The target is a phage tail terminator family protein from Bacillota.

Target sequence: MSYDIDDKIVKNAIKSLKNEFGDIKFYEKNVMNGLETPCIFIRVIDSSFKRLIANRFEANFTLSATYIPDKKEVMEKSSGDRVIRDNGLAHIQDVKLRLMSALESIETETGALYASDVSSETNYDDVGMTINVSCNFKVNYIKISDKYYMQKLHSEGSVKE

Starting minibinder sequence: NPPPEPVIKVKDVNKAKEFIKERIDSKSKEEIIEEAVEFLIKEKGYEGQEKFARNLAIFLLSDLQ

Structure prediction before any mutation:
Amino acid sequence: MSYDIDDKIVKNAIKSLKNEFGDIKFYEKNVMNGLETPCIFIRVIDSSFKRLIANRFEANFTLSATYIPDKKEVMEKSSGDRVIRDNGLAHIQDVKLRLMSALESIETETGALYASDVSSETNYDDVGMTINVSCNFKVNYIKISDKYYMQKLHSEGSVKE
Amino acid sequence: NPPPEPVIKVKDVNKAKEFIKERIDSKSKEEIIEEAVEFLIKEKGYEGQEKFARNLAIFLLSDLQ
């Protein structure tokens, strides 16, 4: 029931991200063989789909995007240790803000979807300074025959972060 | 020799992040930042890099909220 909805949302999110980041590489699964950087992993998590009344349904989901930088832009090796410079920190901060801005609203065929909550986390590990942005969405659908159609509920948006 | 450019090891960034996490619910933003800077300088050896340590502490705190 919800499988087409997840794929459609991911495709719309990728379109928004391409507008912001250009031809960055996108991955939908964490497959490390042949990983190109910089890249964005993007997927839907914690999805639920429930009937409201008659043929109307509500989907709740979290859109998760993980930016993995080109290591050379944010880190360097120094005597076997990985270190960051102040400009590497600044780059990550810039990417974090751009990623949050690009995903807090997603253009679809029926209008813009606005996230109710946007959060981020930065991790410092062997892959580098990765950023995960999570956006929560609530979207209404109407079922006609055997297909689900997204309804535009409101123009109300979420607060940017 | 010219002084090396200021850098902070990734492992010490992670320790500063945990240091801040432990205090985020019990101390003010200003207290957390000053304590994290002192942690980096006194315990992790980043003397002479106070400005970078402060920029990092501010960033880590904002990222945790």

Every structure and binding outcome described here is predicted by computation, not measured.

## Trial 1: Val7→Ala

Binder Val7, in the N-terminal loop, rests against target Val83. In the Val7→Ala variant, predicted recognition of the target is better, and it replaces the starting design as the reference.

Ala7 contacts both Val83 and Arg85 of the target, and binder Glu5 gains a backbone hydrogen bond to Arg85. Binder Val13 and Leu60 lose contacts with target Ile84 and Tyr124, respectively. The smaller side chain probably lets the loop settle closer to the target.

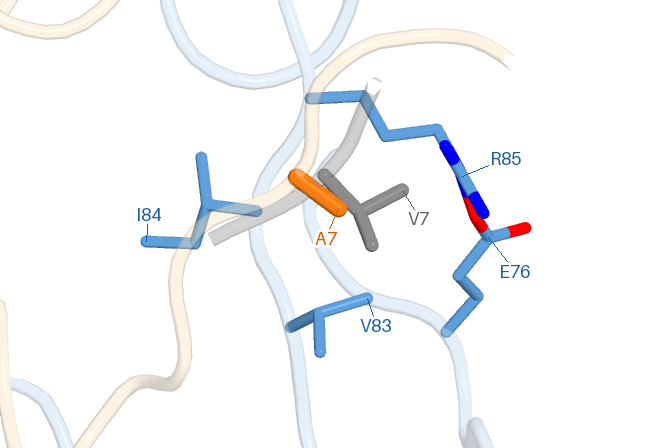
Val7→Ala beside target Glu76, Val83, Ile84 and Arg85, with the old side chain in gray, the new one in orange and target residues in blue. In every panel, a dashed line is a polar contact in that particular model; the text goes by what most predictions agree on, which may be fewer bonds.

## Trial 2: Ile8→Val and Val13→Ile

Binder Ile8, in the loop, forms a backbone hydrogen bond with target Ile84, while Val13 in helix 1 touches target Tyr124. Carrying both mutations, the binder forms a predicted interaction that roughly matches that of the reference, which is retained.

Val8 keeps the hydrogen bond, and both new side chains touch Ile84, while binder Phe52 loses contact with it. These conservative exchanges seem only to redistribute hydrophobic contact.

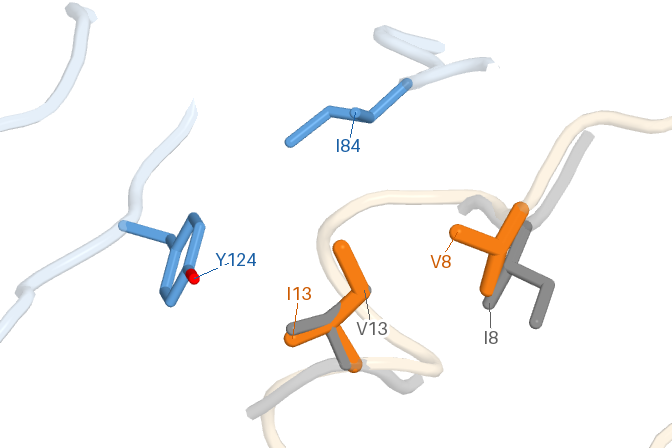
Ile8→Val and Val13→Ile with target Ile84 and Tyr124.

## Trial 3: Val10→Ala

Binder Val10, in helix 1, sits among target Met75, Arg82, Ile84, Tyr124 and Asp125, and its backbone hydrogen-bonds to that of Arg82. Against the reference, the Val10→Ala variant loses on predicted affinity and is dropped.

Ala10 keeps only the backbone bond. A methyl group is probably too small to fill this site, and a new contact between binder Asn14 and Tyr124 does not appear to compensate.

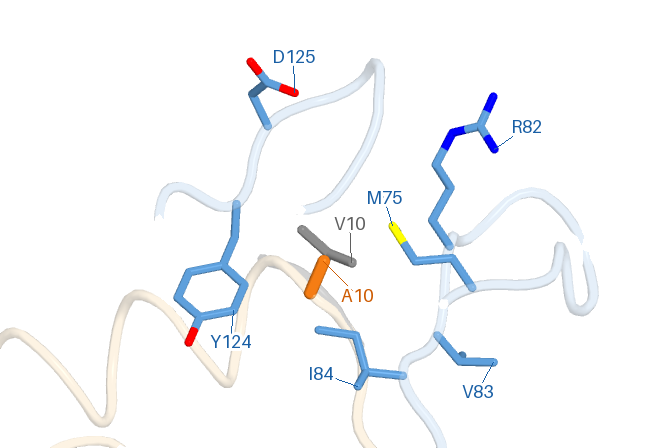
Val10→Ala among target Met75, Arg82, Val83, Ile84, Tyr124 and Asp125.

## Trial 4: Asn14→Ile

Binder Asn14, in helix 1, hydrogen-bonds to the backbone of target Tyr124. Here Asn14→Ile keeps predicted binding about steady, and the reference stands.

Ile14 replaces the hydrogen bond with nonpolar contact to Tyr124, while binder Val10 loses touch with that residue. The gain and losses may roughly cancel.

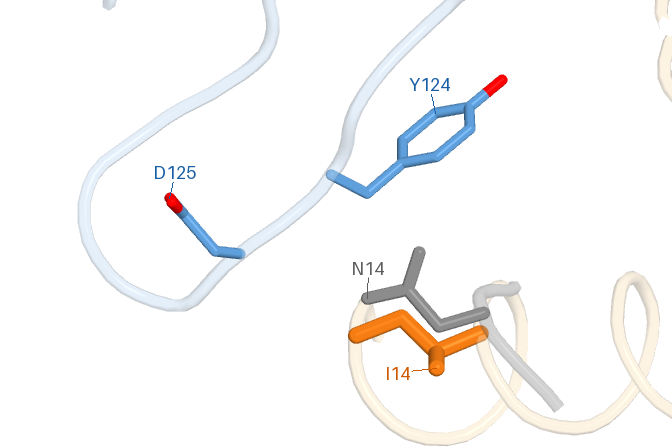
Asn14→Ile next to target Tyr124 and Asp125.

## Trial 5: Phe59→Tyr and Ser62→Asp

In binder helix 3, Phe59 lies against target Leu89, Ile92, Gln93, Lys96 and Thr122, and Ser62 hydrogen-bonds to Lys96. In the double variant, predicted recognition is essentially intact, and neither mutation is kept.

Tyr59 preserves the ring's contacts and adds a hydrogen bond to Thr122, while Asp62 forms a salt bridge with Lys96. These bonds bring no clear net gain, perhaps because polar groups must shed water to form them.

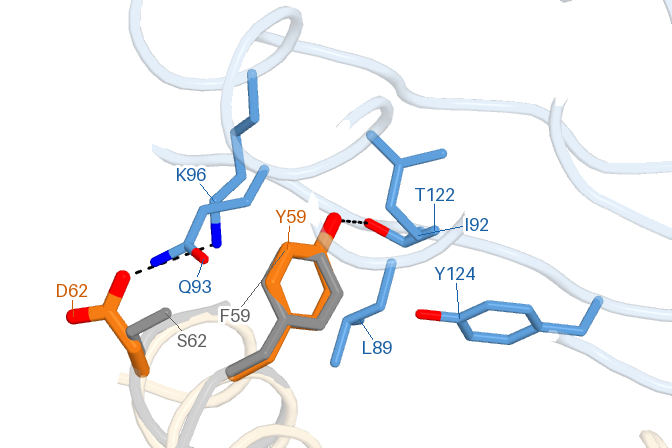
Phe59→Tyr and Ser62→Asp with target Leu89, Ile92, Gln93, Lys96, Thr122 and Tyr124.

## Trial 6: Leu60→Tyr

Binder Leu60, in helix 3, only grazes target Tyr124. With Leu60→Tyr, the predicted interaction is weaker than that of the reference, and the mutation is discarded.

Tyr60 both lies against Tyr124 and hydrogen-bonds to it, so the contacts do not explain the loss. The larger ring may fit poorly within the binder itself.

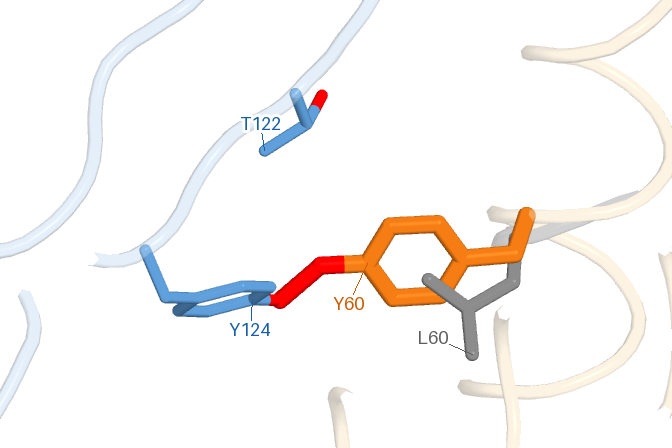
Leu60→Tyr near target Thr122 and Tyr124.

## Trial 7: Phe59→Glu

The ring of binder Phe59 touches Leu89, Ile92, Gln93 and Lys96 on a target helix, as well as Thr122 on a strand. The Phe59→Glu variant wins on predicted affinity by a wide margin and becomes the reference.

Glu59 gives up Ile92 and Thr122 but keeps the other contacts, adding a hydrogen bond to Gln93 and a salt bridge with Lys96. Binder Leu60 regains target Tyr124, and binder Asp63 moves against target Ser120 while losing a hydrogen bond to Thr122. Glutamate probably suits this mixed surface because its methylenes can lie against Leu89 while its carboxylate pairs with the polar neighbors.

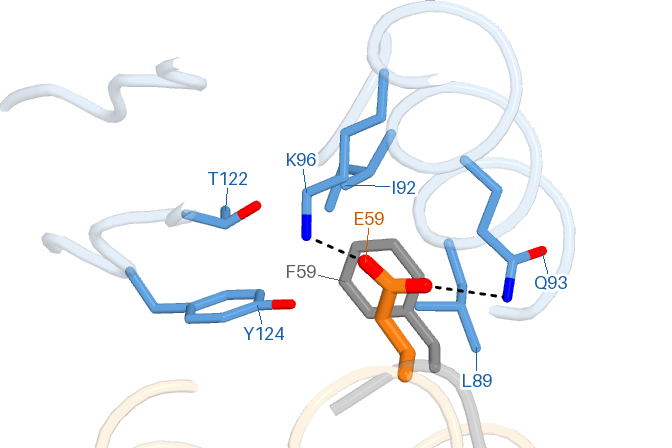
Phe59→Glu facing target Leu89, Ile92, Gln93, Lys96, Thr122 and Tyr124.

## Trial 8: Pro6→Trp and Asp63→Tyr

Binder Pro6, in the loop, makes only marginal contact with target Ile84, Arg85 and Asp86. Asp63, in helix 3, forms a salt bridge with target Lys96, hydrogen-bonds to Ser120 and the Thr122 backbone, and touches Glu121. Together the mutations sharply lower predicted binding, and both are dropped.

Trp6 touches Asp86 and forms a backbone hydrogen bond with it. Tyr63 stays in contact with Glu121 but otherwise shifts to target Asn123, Tyr124 and Asp125, and binder Glu5 and Ala7 lose Arg85. Losing the Asp63 network is a plausible cause, although the effects of the two mutations cannot be separated.

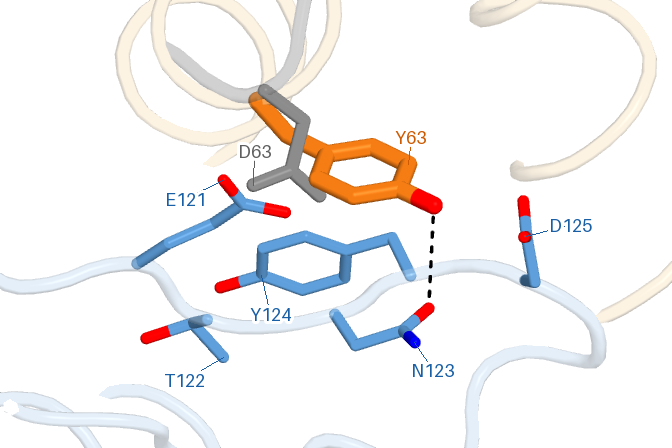
Asp63→Tyr with target Glu121, Thr122, Asn123, Tyr124 and Asp125, the old binder laid onto the new pose.

## Trial 9: Lys9→Glu

Binder Lys9, at the end of the loop, touches target Asp81 and forms a salt bridge with it. In the Lys9→Glu variant, predicted recognition is far poorer, so the reference is unchanged.

The variant cannot be placed reliably on the target, leaving no new contacts to interpret. Repulsion between Glu9 and Asp81 is the likely cause.

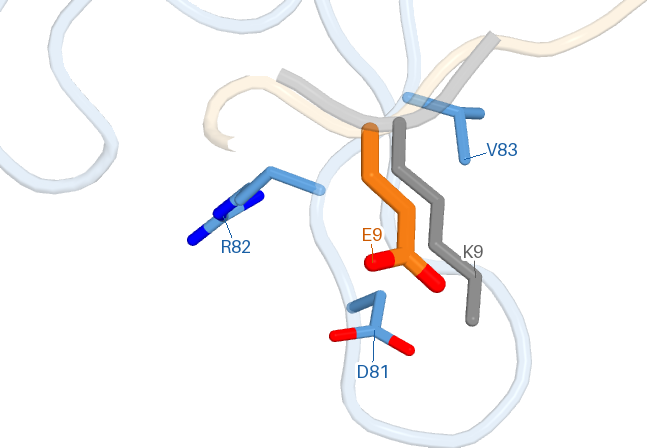
Lys9→Glu near target Asp81, Arg82 and Val83, the variant laid onto the earlier design's pose.

## Trial 10: Phe52→Ser

Binder Phe52, in helix 3, covers target Ile84, Arg85, Asp86 and Leu89. Carrying Phe52→Ser, the binder forms a much weaker predicted interaction than the reference does, and the mutation is not kept.

Ser52 offers only a hydrogen bond to Asp86, and binder Val10 also loses Ile84. A small polar group apparently cannot replace the broad nonpolar surface of the ring.

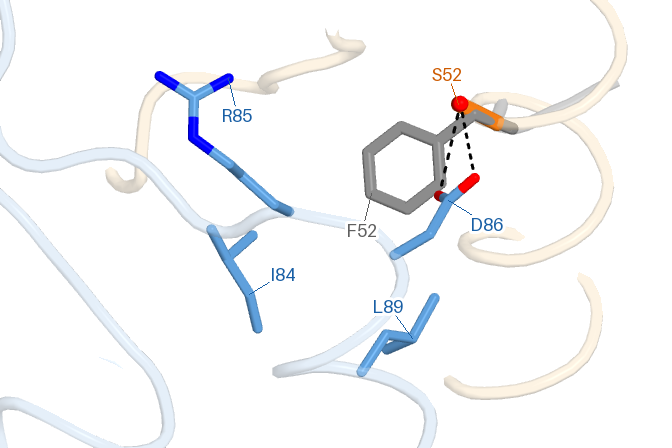
Phe52→Ser beside target Ile84, Arg85, Asp86 and Leu89.

## Trial 11: Lys9→Ala and Ala53→Leu

Binder Lys9 pairs with target Asp81, whereas Ala53 in helix 3 has no stable contact with the target. Against the reference, the double variant wins on predicted affinity, and both mutations are carried forward.

Ala9 still touches Asp81, without a salt bridge, and Leu53 likewise lacks stable target contact. Binder Val10 loses target Met75, and Phe52 loses target Ile84. The contacts do not explain the gain, and neither mutation can be credited alone. The salt bridge is dispensable in this combination, suggesting that Glu9 suffered mainly from its negative charge.

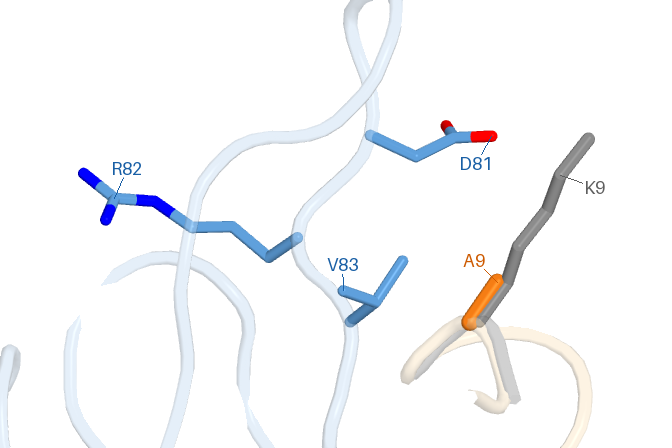
Lys9→Ala with target Asp81, Arg82 and Val83.

## Trial 12: Phe39→Tyr

Binder Phe39, in helix 2, makes no lasting contact with the target. Here Phe39→Tyr leaves predicted binding about level and is not adopted.

Tyr39 is also away from the interface, which probably explains why the added hydroxyl matters little.

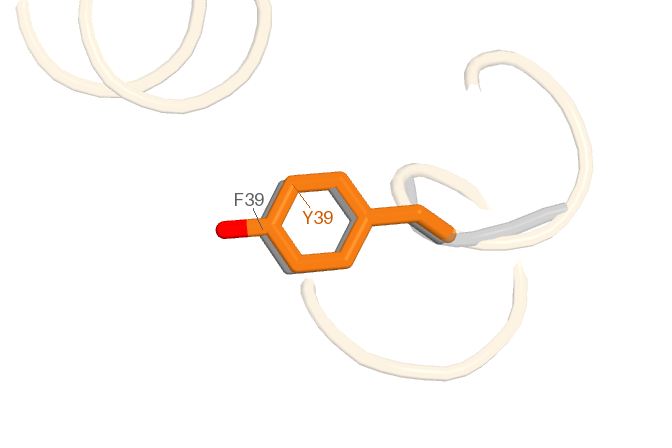
Phe39→Tyr, with no target residue close enough to be drawn.

## Trial 13: Val10→Gln and Phe52→Tyr

Binder Val10 now contacts target Arg82, Ile84, Tyr124, Asp125 and Asp126, and Phe52 contacts target Arg85, Asp86 and Leu89. In the double variant, predicted recognition is much poorer, and the reference stands.

No dependable bound arrangement emerges. Both mutations add size and polarity where nonpolar side chains sat against the target, so either or both could be responsible.

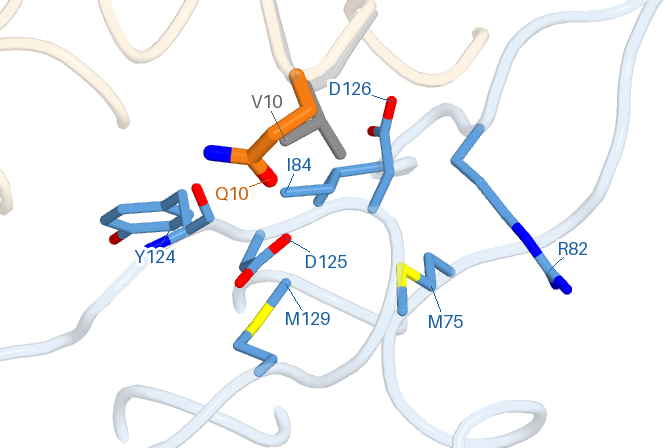
Val10→Gln among target Met75, Arg82, Ile84, Tyr124, Asp125, Asp126 and Met129, the variant laid onto the earlier design's pose.

## Trial 14: Leu56→Ala

Binder Leu56, in helix 3, rests on target Leu89. With Leu56→Ala, the predicted interaction is far weaker than that of the reference, and the variant is set aside.

Ala56 still reaches Leu89, but binder Asn55 loses contact with it, and both Asn55 and Glu59 lose their hydrogen bonds to target Gln93. Leucine's bulk probably seats helix 3 so that these neighboring bonds can form.

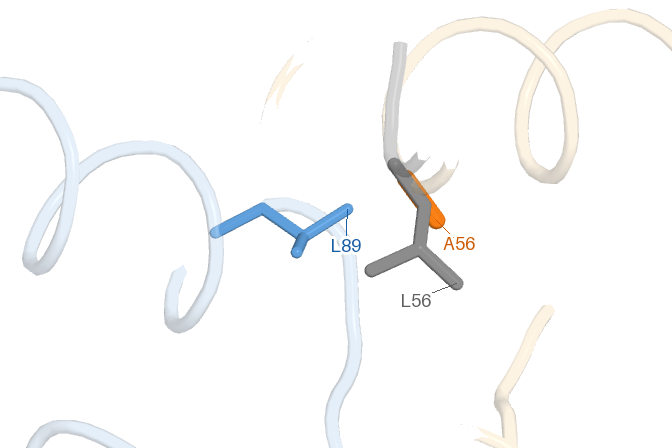
Leu56→Ala opposite target Leu89.

## Trial 15: Glu59→Tyr

Binder Glu59 touches target Leu89, hydrogen-bonds to Gln93 and forms a salt bridge with Lys96. Against the reference, the Glu59→Tyr variant loses on predicted affinity, so glutamate stays.

Tyr59 extends to target Ile92 and Thr122, hydrogen-bonding to the latter, and binder Val10, Ser62 and Asp63 pick up contacts. However, the glutamate's polar bonds disappear, as do the links from binder Asn55 to Leu89 and Gln93. As in trial 7, pairing with Gln93 and Lys96 seems worth more than broader aromatic coverage.

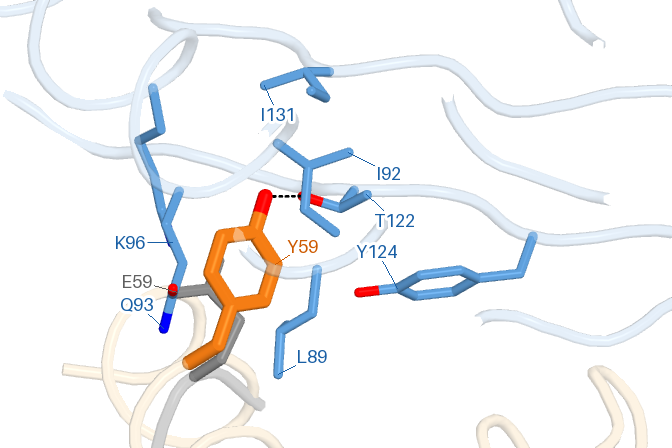
Glu59→Tyr with target Leu89, Ile92, Gln93, Lys96, Thr122, Tyr124 and Ile131.

## Trial 16: Val13→Arg

Binder Val13, in helix 1, lies against target Tyr124. Here Val13→Arg greatly lowers predicted binding and is discarded.

The variant's position on the target is too uncertain to assign contacts. Isoleucine was tolerated here in trial 2, so the long, charged arginine probably conflicts with the hydrophobic surroundings of target Ile84 and Tyr124.

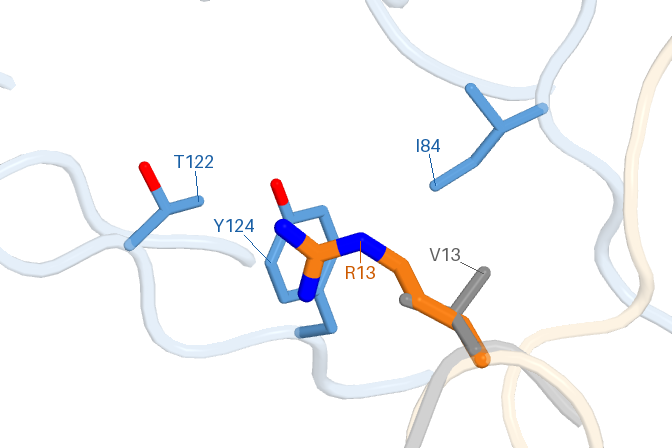
Val13→Arg near target Ile84, Thr122 and Tyr124, the variant laid onto the earlier design's pose.

## Trial 17: Glu59→Tyr and Asp63→Glu

Binder Glu59 and Asp63 both form salt bridges with target Lys96. Glu59 also hydrogen-bonds to target Gln93, and Asp63 to Ser120 and the Thr122 backbone. In the double variant, predicted recognition is far poorer, and neither mutation is kept.

Tyr59 makes the same contacts as in trial 15, and Glu63 keeps the aspartate's polar bonds while adding one to Thr122. Binder Lys17, however, loses its salt bridge with target Glu121 and its hydrogen bond to the Thr122 backbone. In the loop, binder Glu5 loses target Arg85 as Pro6 gains a backbone bond with Asp86. The predicted loss exceeds that from Glu59→Tyr alone, so the longer side chain at 63 probably adds a penalty in this background, perhaps by displacing Lys17.

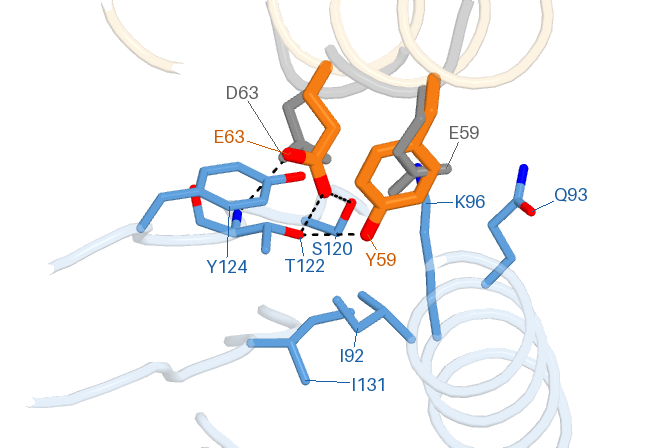
Glu59→Tyr and Asp63→Glu with target Ile92, Gln93, Lys96, Ser120, Thr122, Tyr124 and Ile131.

## The final design and the target's preferences

The best design is the trial 11 variant, carrying Val7→Ala, Lys9→Ala, Ala53→Leu and Phe59→Glu. It is predicted to bind far better than the starting design, with a confidently modelled interface.

Final sequence: NPPPEPAIAVKDVNKAKEFIKERIDSKSKEEIIEEAVEFLIKEKGYEGQEKFLRNLAIELLSDLQ

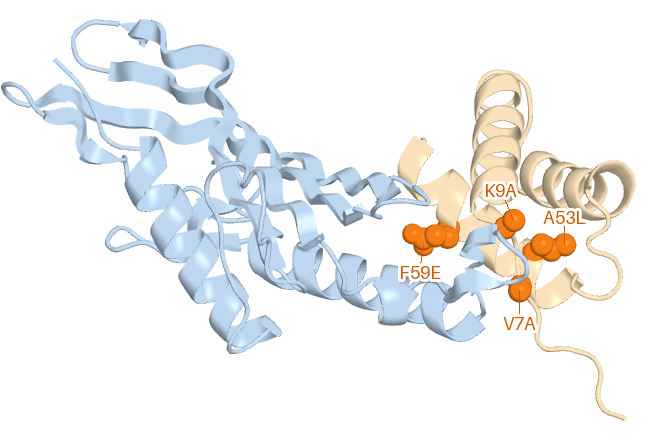
The whole final complex, with the target in pale blue, the binder in pale orange and side chains that differ from the start as orange spheres.

The predictions favor a binder loop that runs closely along target Asp81 to Arg85, held by backbone hydrogen bonds from binder positions 5, 8 and 10. Alanine suits position 7. Position 9 can also be alanine, at least alongside Leu53, but should avoid a negative charge next to Asp81.

In helix 1, they favor compact, branched hydrophobic residues at 10 and 13, facing target Ile84 and Tyr124, and disfavor alanine at 10 and arginine at 13. Position 14 accepts asparagine or isoleucine. Lys17, never mutated, pairs with target Glu121.

In helix 3, they favor Phe52 and Leu56 against target Leu89, where shrinking either is very costly, and leucine over tyrosine at 60. The largest predicted gain comes from glutamate in place of an aromatic ring at 59, engaging target Gln93 and Lys96. Aspartate at 63 links target Lys96, Ser120 and Thr122 and appears best left alone, although its replacements were tested only in combination.